# Designing a minibinder against the cell wall hydrolase SleB

The binder covers a surface of *Thermoanaerobacterium* SleB formed by helices and loops, where phenylalanines and leucines lie among acidic side chains, asparagines and prolines. Every structure and binding outcome here is a computer prediction, with nothing measured.

Target sequence: MKKKLIDIKKHSFIIKADYDDVLLLAKLIQAEGEGEPMIGKVAVGAVVVNRVQNPNFPNTISEVIFEPGQFESVTNNRIFNIENIDEECMISALKALEGEDPTDGSLYFYNRHTATNDWIKSKKVNATIGKHNFIA

Starting binder, 66 residues: QTQQEFLDPSAQNLIDNYRYTKRKRRENPEEAEKYDRQLAFPERLLEKFIERDPEYRPIIEGVIAE

Co-folded model of the target and the binder:
Amino acid sequence: MKKKLIDIKKHSFIIKADYDDVLLLAKLIQAEGEGEPMIGKVAVGAVVVNRVQNPNFPNTISEVIFEPGQFESVTNNRIFNIENIDEECMISALKALEGEDPTDGSLYFYNRHTATNDWIKSKKVNATIGKHNFIA
Amino acid sequence: QTQQEFLDPSAQNLIDNYRYTKRKRRENPEEAEKYDRQLAFPERLLEKFIERDPEYRPIIEGVIAE
Repeated sequence: MKKKLIDIKKHSFIIKADYDDVLLLAKLIQAEGEGEPMIGKVAVGAVVVNRVQNPNFPNTISEVIFEPGQFESVTNNRIFNIENIDEECMISALKALEGEDPTDGSLYFYNRHTATNDWIKSKKVNATIGKHNFIA
Repeated sequence: QTQQEFLDPSAQNLIDNYRYTKRKRRENPEEAEKYDRQLAFPERLLEKFIERDPEYRPIIEGVIAE
């Protein structure tokens, strides 16, 4: 178990995050990014990190993730069904926390196959990665 | 408006998610061990909210004790 744990002290995070913040971000990535390539998983994580850095959003990972109405996997409680976090999702969380951002500073994403909100679908898309469009 | 309406809505959302899983545990006693594993992490997150804002302590301790 411990040899599979990522030593967060060896990483240079761009926001304040303890180990539970890393786990929470990884769980969100796994729930929202199921079936997505690594770059798409990093992108989901990057949106959370971008929000933490933005003064118009809460400034902790926990508050951003649990902000009401922001993540479907929180609304439907799927995030806490995850007992075993995939290694790829842990790595993606760490990459996002280190500042990797394939979304060009995006603050939102939506599933381009299931989204029904015409207003959000009219916004300029910064990046399309897998099932997700990433917007400002 | 009550003072509770101005408390951190993220904390309330986490409480709601925690209570949902506790209800699933009560409804499915044969799977209690599964839900106890699922509850452990959100319990740690709730305790961190107390550390950041101690006024949540009585609310959160009551929720966990249920």

The binder meets SleB with its first two helices. Each step makes one change to the current lead, which is initially the starting design.

## Step 1: N13T

What happens when binder Asn13, in helix 1, becomes threonine?

Result: A predicted gain, and N13T is carried forward. Thr13 keeps asparagine's contact with target Phe66 and the hydrogen bond to its backbone, but leaves target Pro68. Binder Asn17 gains a hydrogen bond to the backbone of target Val74, so threonine may let the helix settle more favorably.

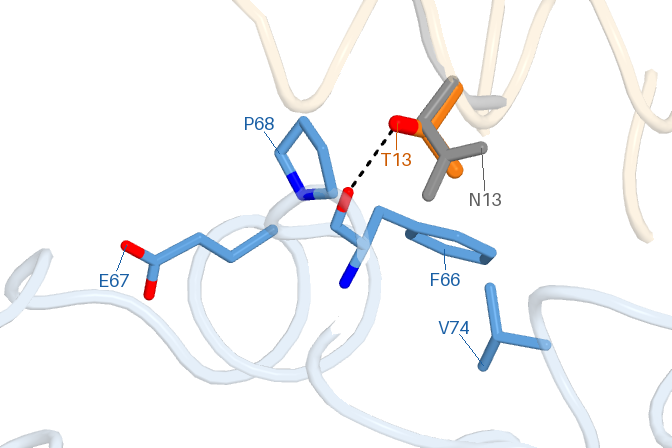
N13T, with the old side chain gray, the new one orange, and target Phe66, Glu67, Pro68 and Val74 blue. Here and below, any dashes link polar atoms that lie close in one sampled model; the text follows the consensus of the predictions, so the two can differ.

## Step 2: P42A

How does alanine fare in place of binder Pro42, in helix 2?

Result: The variant is expected to be a much weaker binder, so proline stays. Both residues touch target Phe80, but binder Phe41 and Leu45 now lose that ring, although binder Gln38 gains it. Alanine may be too small to support the surrounding hydrophobic cluster.

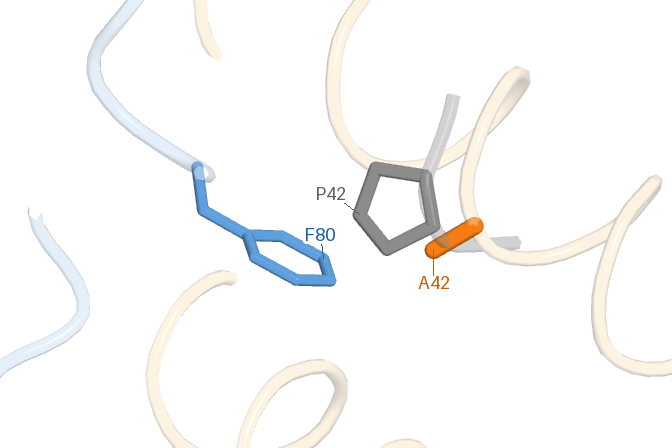
P42A beside target Phe80.

## Step 3: Y20H

What if histidine replaces binder Tyr20, in helix 1?

Result: Predicted binding is about the same, and the current lead stands. Either ring rests against target Asn77, apparently serving equally well.

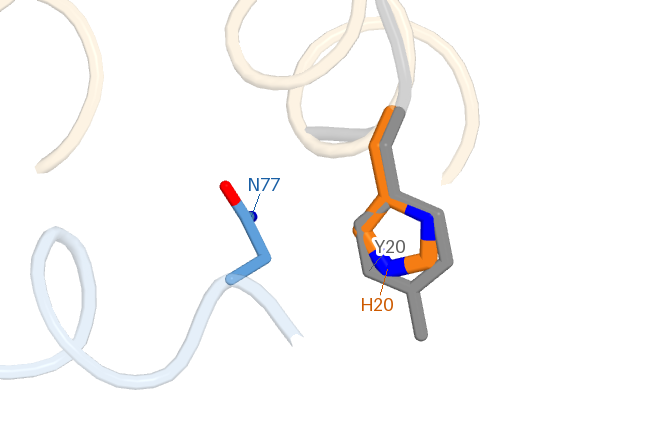
Y20H beside target Asn77.

## Step 4: P42M

How does methionine fare in place of binder Pro42?

Result: A large predicted gain makes this the current lead. Like proline, methionine contacts target Phe80, and its longer, flexible side chain may fit the ring better. Binder Gln38 also reaches that ring, binder Lys48 gains a salt bridge to target Asp21, and binder Asn17 now hydrogen-bonds to target Asn77. The first two additions also accompany P42A, so they alone cannot explain the gain.

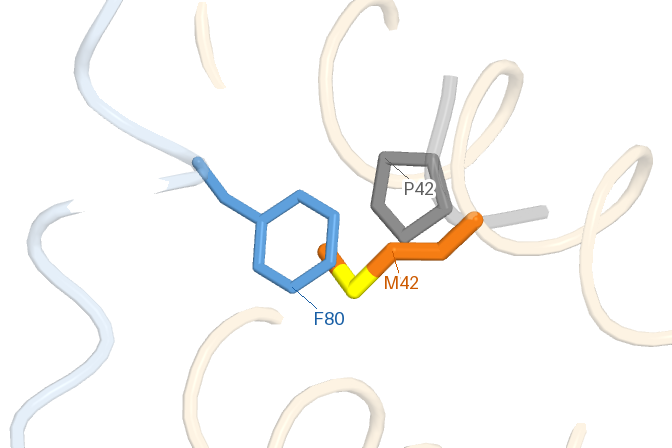
P42M beside target Phe80.

## Step 5: K34E

What follows from reversing the charge of binder Lys34, in helix 2?

Result: Little changes in predicted binding, and lysine remains. Lysine only grazes target Glu83, whereas glutamate lies against it, bringing two negative charges together. The added contact and the repulsion may offset each other.

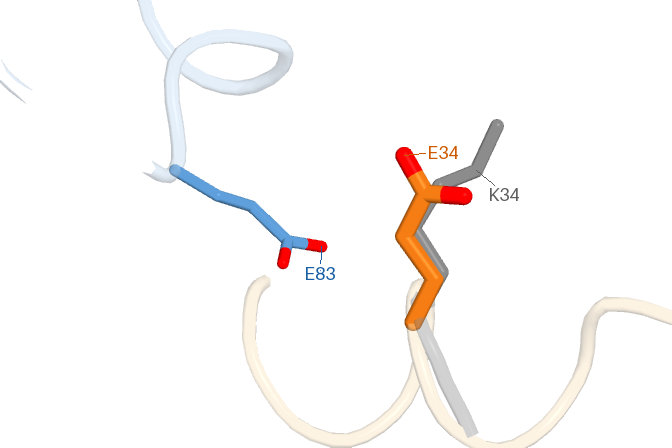
K34E with target Glu83.

## Step 6: L14F

What happens when binder Leu14, in helix 1, becomes phenylalanine?

Result: The predicted loss is large, and the change is dropped. Both side chains touch target Phe66 and Phe80, but binder Leu45 now loses target Phe66, and binder Phe49 loses target Glu63. The bulkier ring probably crowds a space that leucine already fills.

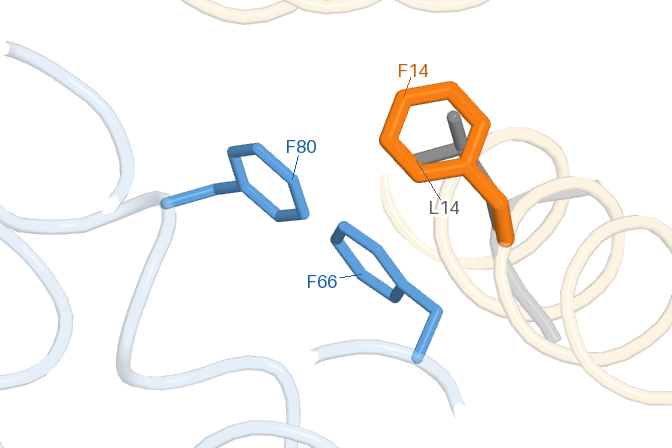
L14F with target Phe66 and Phe80.

## Step 7: P9A

What if alanine replaces binder Pro9, in helix 1?

Result: This design is expected to be a stronger binder and becomes the current lead. Alanine preserves proline's contact with target Pro68. Elsewhere, binder Gln3 gains hydrogen bonds to target Asn59 and the backbone of target Phe57, while binder Asp8 no longer sits near the like charge of target Glu63. Removing proline may let the start of the helix adjust to the surface.

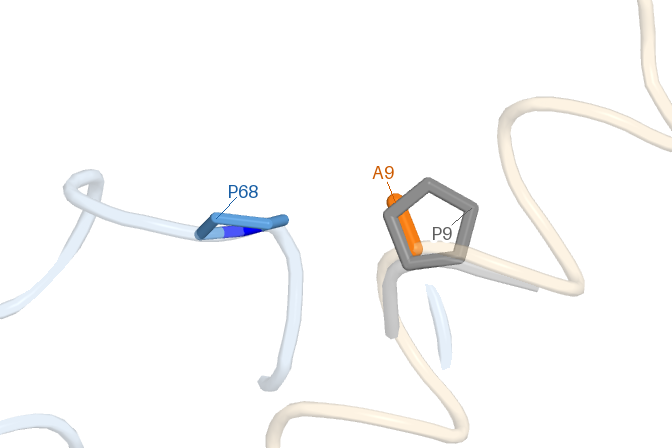
P9A beside target Pro68.

## Step 8: R52L

How does leucine compare with binder Arg52, in helix 2?

Result: The prediction is roughly level, so arginine stays. Its hydrogen bond to target Asn59 and salt bridge to target Glu63 give way to leucine's packing against target Thr60 and Glu63. Binder Gln3 also loses target Asn59, while the backbone of binder Leu7 gains a hydrogen bond to target Glu63. These exchanges may balance.

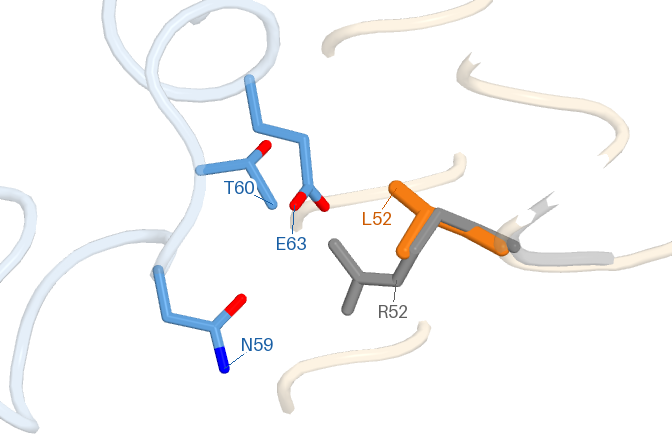
R52L with target Asn59, Thr60 and Glu63.

## Step 9: F6P

What does proline do in place of binder Phe6, in helix 1?

Result: It brings a predicted loss and is not kept. Phenylalanine lies against the target loop of Asn56, Phe57 and Pro58, while proline finds no lasting contact. Binder Gln3 also loses its hydrogen bonds to that loop. The missing ring is a likely cause, and proline may additionally disturb the helix.

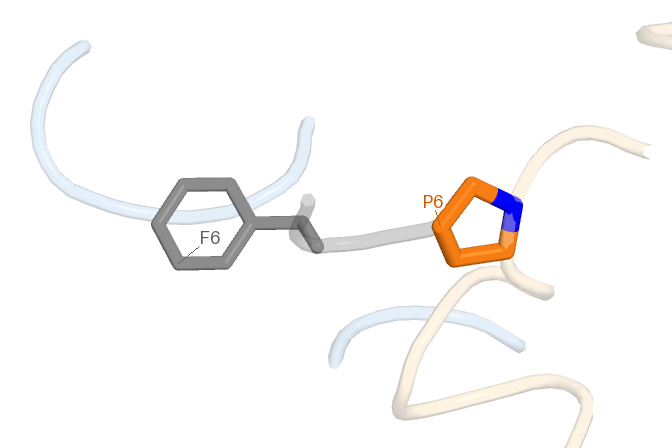
F6P, with the old binder laid onto the new pose and no target residue near enough to draw.

## Step 10: Y20S

What happens when binder Tyr20 becomes serine?

Result: Expected binding holds about steady, and tyrosine is retained. Serine only brushes target Asn77, where the ring rested, and binder Asn17 trades its hydrogen bond to that residue for simple contact. The ring seems to contribute little.

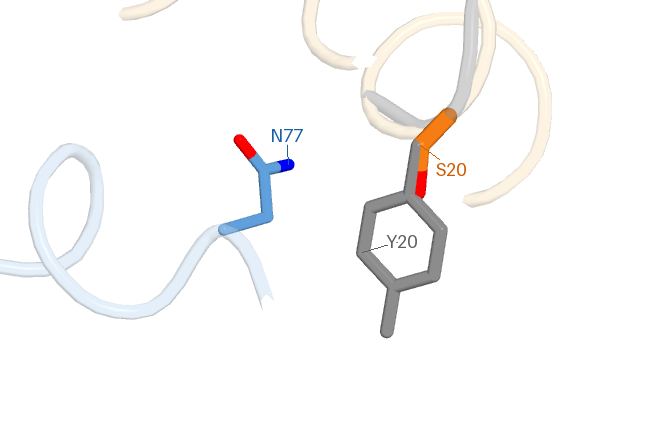
Y20S with target Asn77.

## Step 11: Y20T

How does threonine compare with binder Tyr20?

Result: There is no clear predicted difference, so the current lead stays. Threonine touches target Asn77 as tyrosine does. Binder Leu45 loses contact with target Phe80 at no evident cost, a warning against reading much into a single contact.

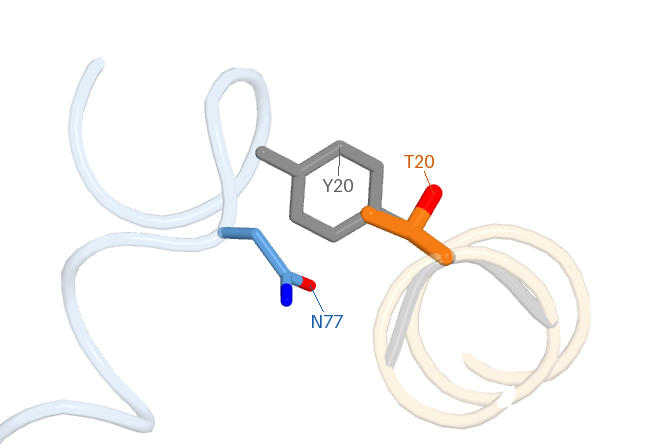
Y20T beside target Asn77.

## Step 12: M42Q

What if glutamine replaces binder Met42?

Result: The two are expected to bind about equally, and methionine remains. Glutamine keeps the contact with target Phe80. It is polar but similar in length, which suggests that reach, lacking in proline and especially alanine, matters more here than hydrophobicity.

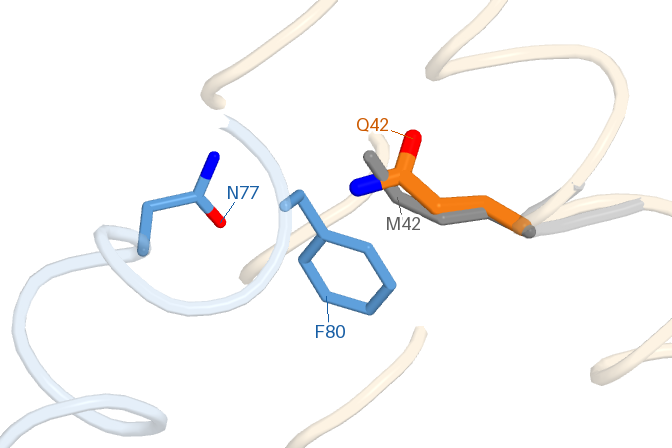
M42Q with target Asn77 and Phe80.

## Step 13: L14Y

How does tyrosine fare in place of binder Leu14?

Result: A weaker binder is expected, so leucine stays. Tyrosine still meets target Phe66 and Phe80, but binder Phe49 comes away from target Ser62 and Glu63. As with L14F, an aromatic ring may displace the neighboring helix.

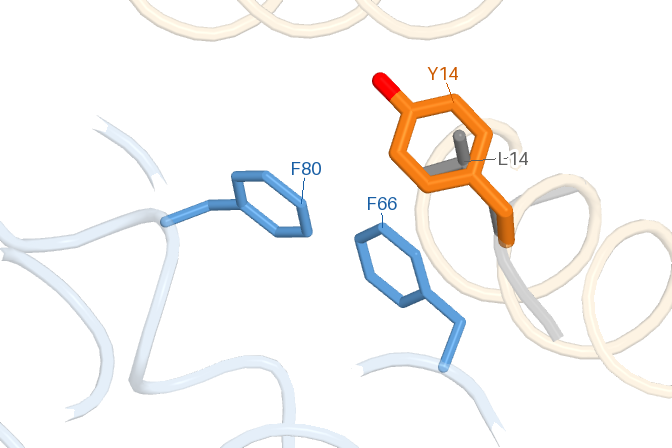
L14Y with target Phe66 and Phe80.

## Step 14: K34N

What happens when binder Lys34 becomes asparagine?

Result: Predicted binding is essentially unchanged, and the change is set aside. Both residues merely skim target Glu83, though binder Gln3 loses some contact with target Asn59. Positive, negative and neutral side chains fare alike at binder position 34, consistent with a peripheral site.

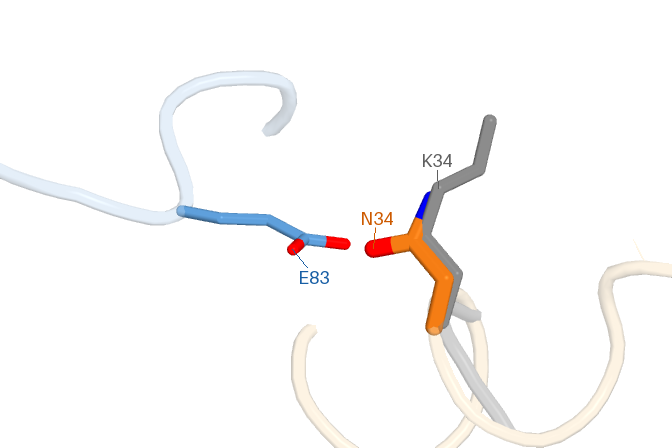
K34N with target Glu83.

## Step 15: L46F

What does phenylalanine do in place of binder Leu46, in helix 2?

Result: Neither a gain nor a loss is predicted, and leucine remains. Neither side chain makes a sustained contact with SleB, which probably explains the tolerance.

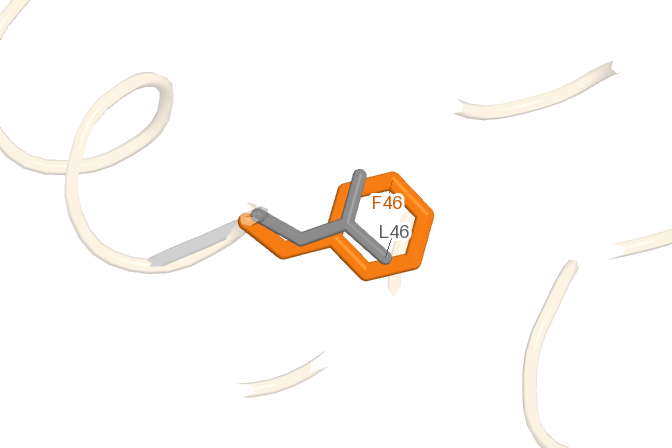
L46F, with no target residue near enough to draw.

## Step 16: L7V

How does valine compare with binder Leu7, in helix 1?

Result: Similar binding is expected, leaving the current lead in place. Leucine leans on target Glu63, which the shorter valine scarcely reaches. This contact between a hydrocarbon and an acidic residue appears to add little.

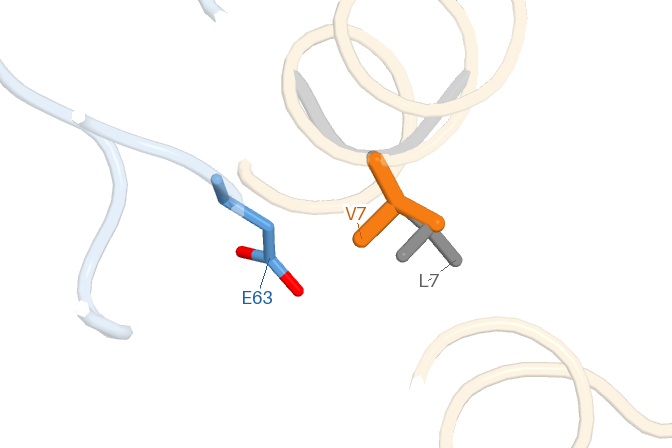
L7V with target Glu63.

## Step 17: L14F

How does phenylalanine fare in place of binder Leu14 now that the current lead carries P9A?

Result: It again gives a large predicted loss and is discarded. Contact with target Phe66 and Phe80 persists, but this time binder Gln3 loses its hydrogen bonds to target Phe57 and Asn59. Crowding may shift the whole helix. The contacts do not explain why phenylalanine costs more than tyrosine.

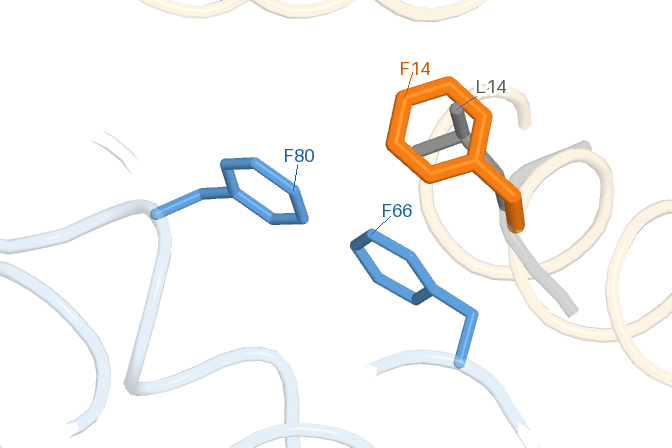
L14F beside target Phe66 and Phe80.

## Step 18: F6N

What if asparagine replaces binder Phe6?

Result: The design is expected to be a weaker binder, so phenylalanine stays. Asparagine makes no stable contact to replace the ring's hold on target Asn56, Phe57 and Pro58, and binder Gln3 loses target Asn59. Since asparagine and proline both fall short, the absent ring is the likeliest shared cause.

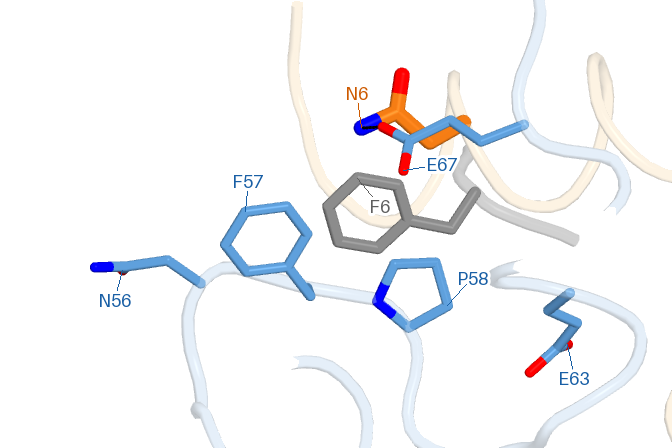
F6N with target Asn56, Phe57, Pro58, Glu63 and Glu67.

## What this surface wants from a binder

The best design carries N13T, P42M and P9A. Its interface is confidently modelled, and it is expected to be a much stronger binder than the starting design.

Final sequence: QTQQEFLDASAQTLIDNYRYTKRKRRENPEEAEKYDRQLAFMERLLEKFIERDPEYRPIIEGVIAE

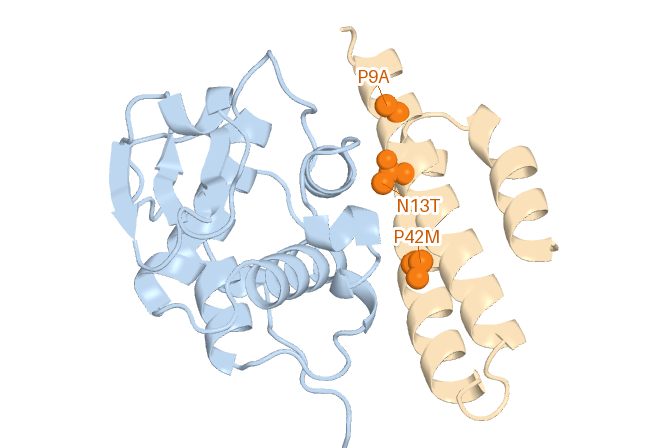
The final complex, with SleB pale blue, the binder pale orange, and the side chains changed by P9A, N13T and P42M as orange spheres.

The predictions favor a hydrophobic center around target Phe66 and Phe80, with leucine at binder position 14 and a long, flexible side chain, methionine or glutamine, at 42. Along binder helix 1, they favor Phe6 against the target's Asn56–Pro58 loop, alanine over proline at 9, and threonine over asparagine at 13.

Other roles rest on modelled contacts alone, since those positions are never varied. Binder Phe41 and Leu45 extend the hydrophobic center, and binder Gln3, Ser10, Asn17 and Gln38 hydrogen-bond to the target backbone. Binder Arg37, Arg44 and Lys48 pair with the target's acidic Glu83, Asp20, Asp18 and Asp21.

Binder positions 7, 20, 34, 46 and 52 tolerate the replacements tried. The predictions argue against an aromatic ring at binder position 14, a side chain as small as alanine at 42, and removal of the ring at 6.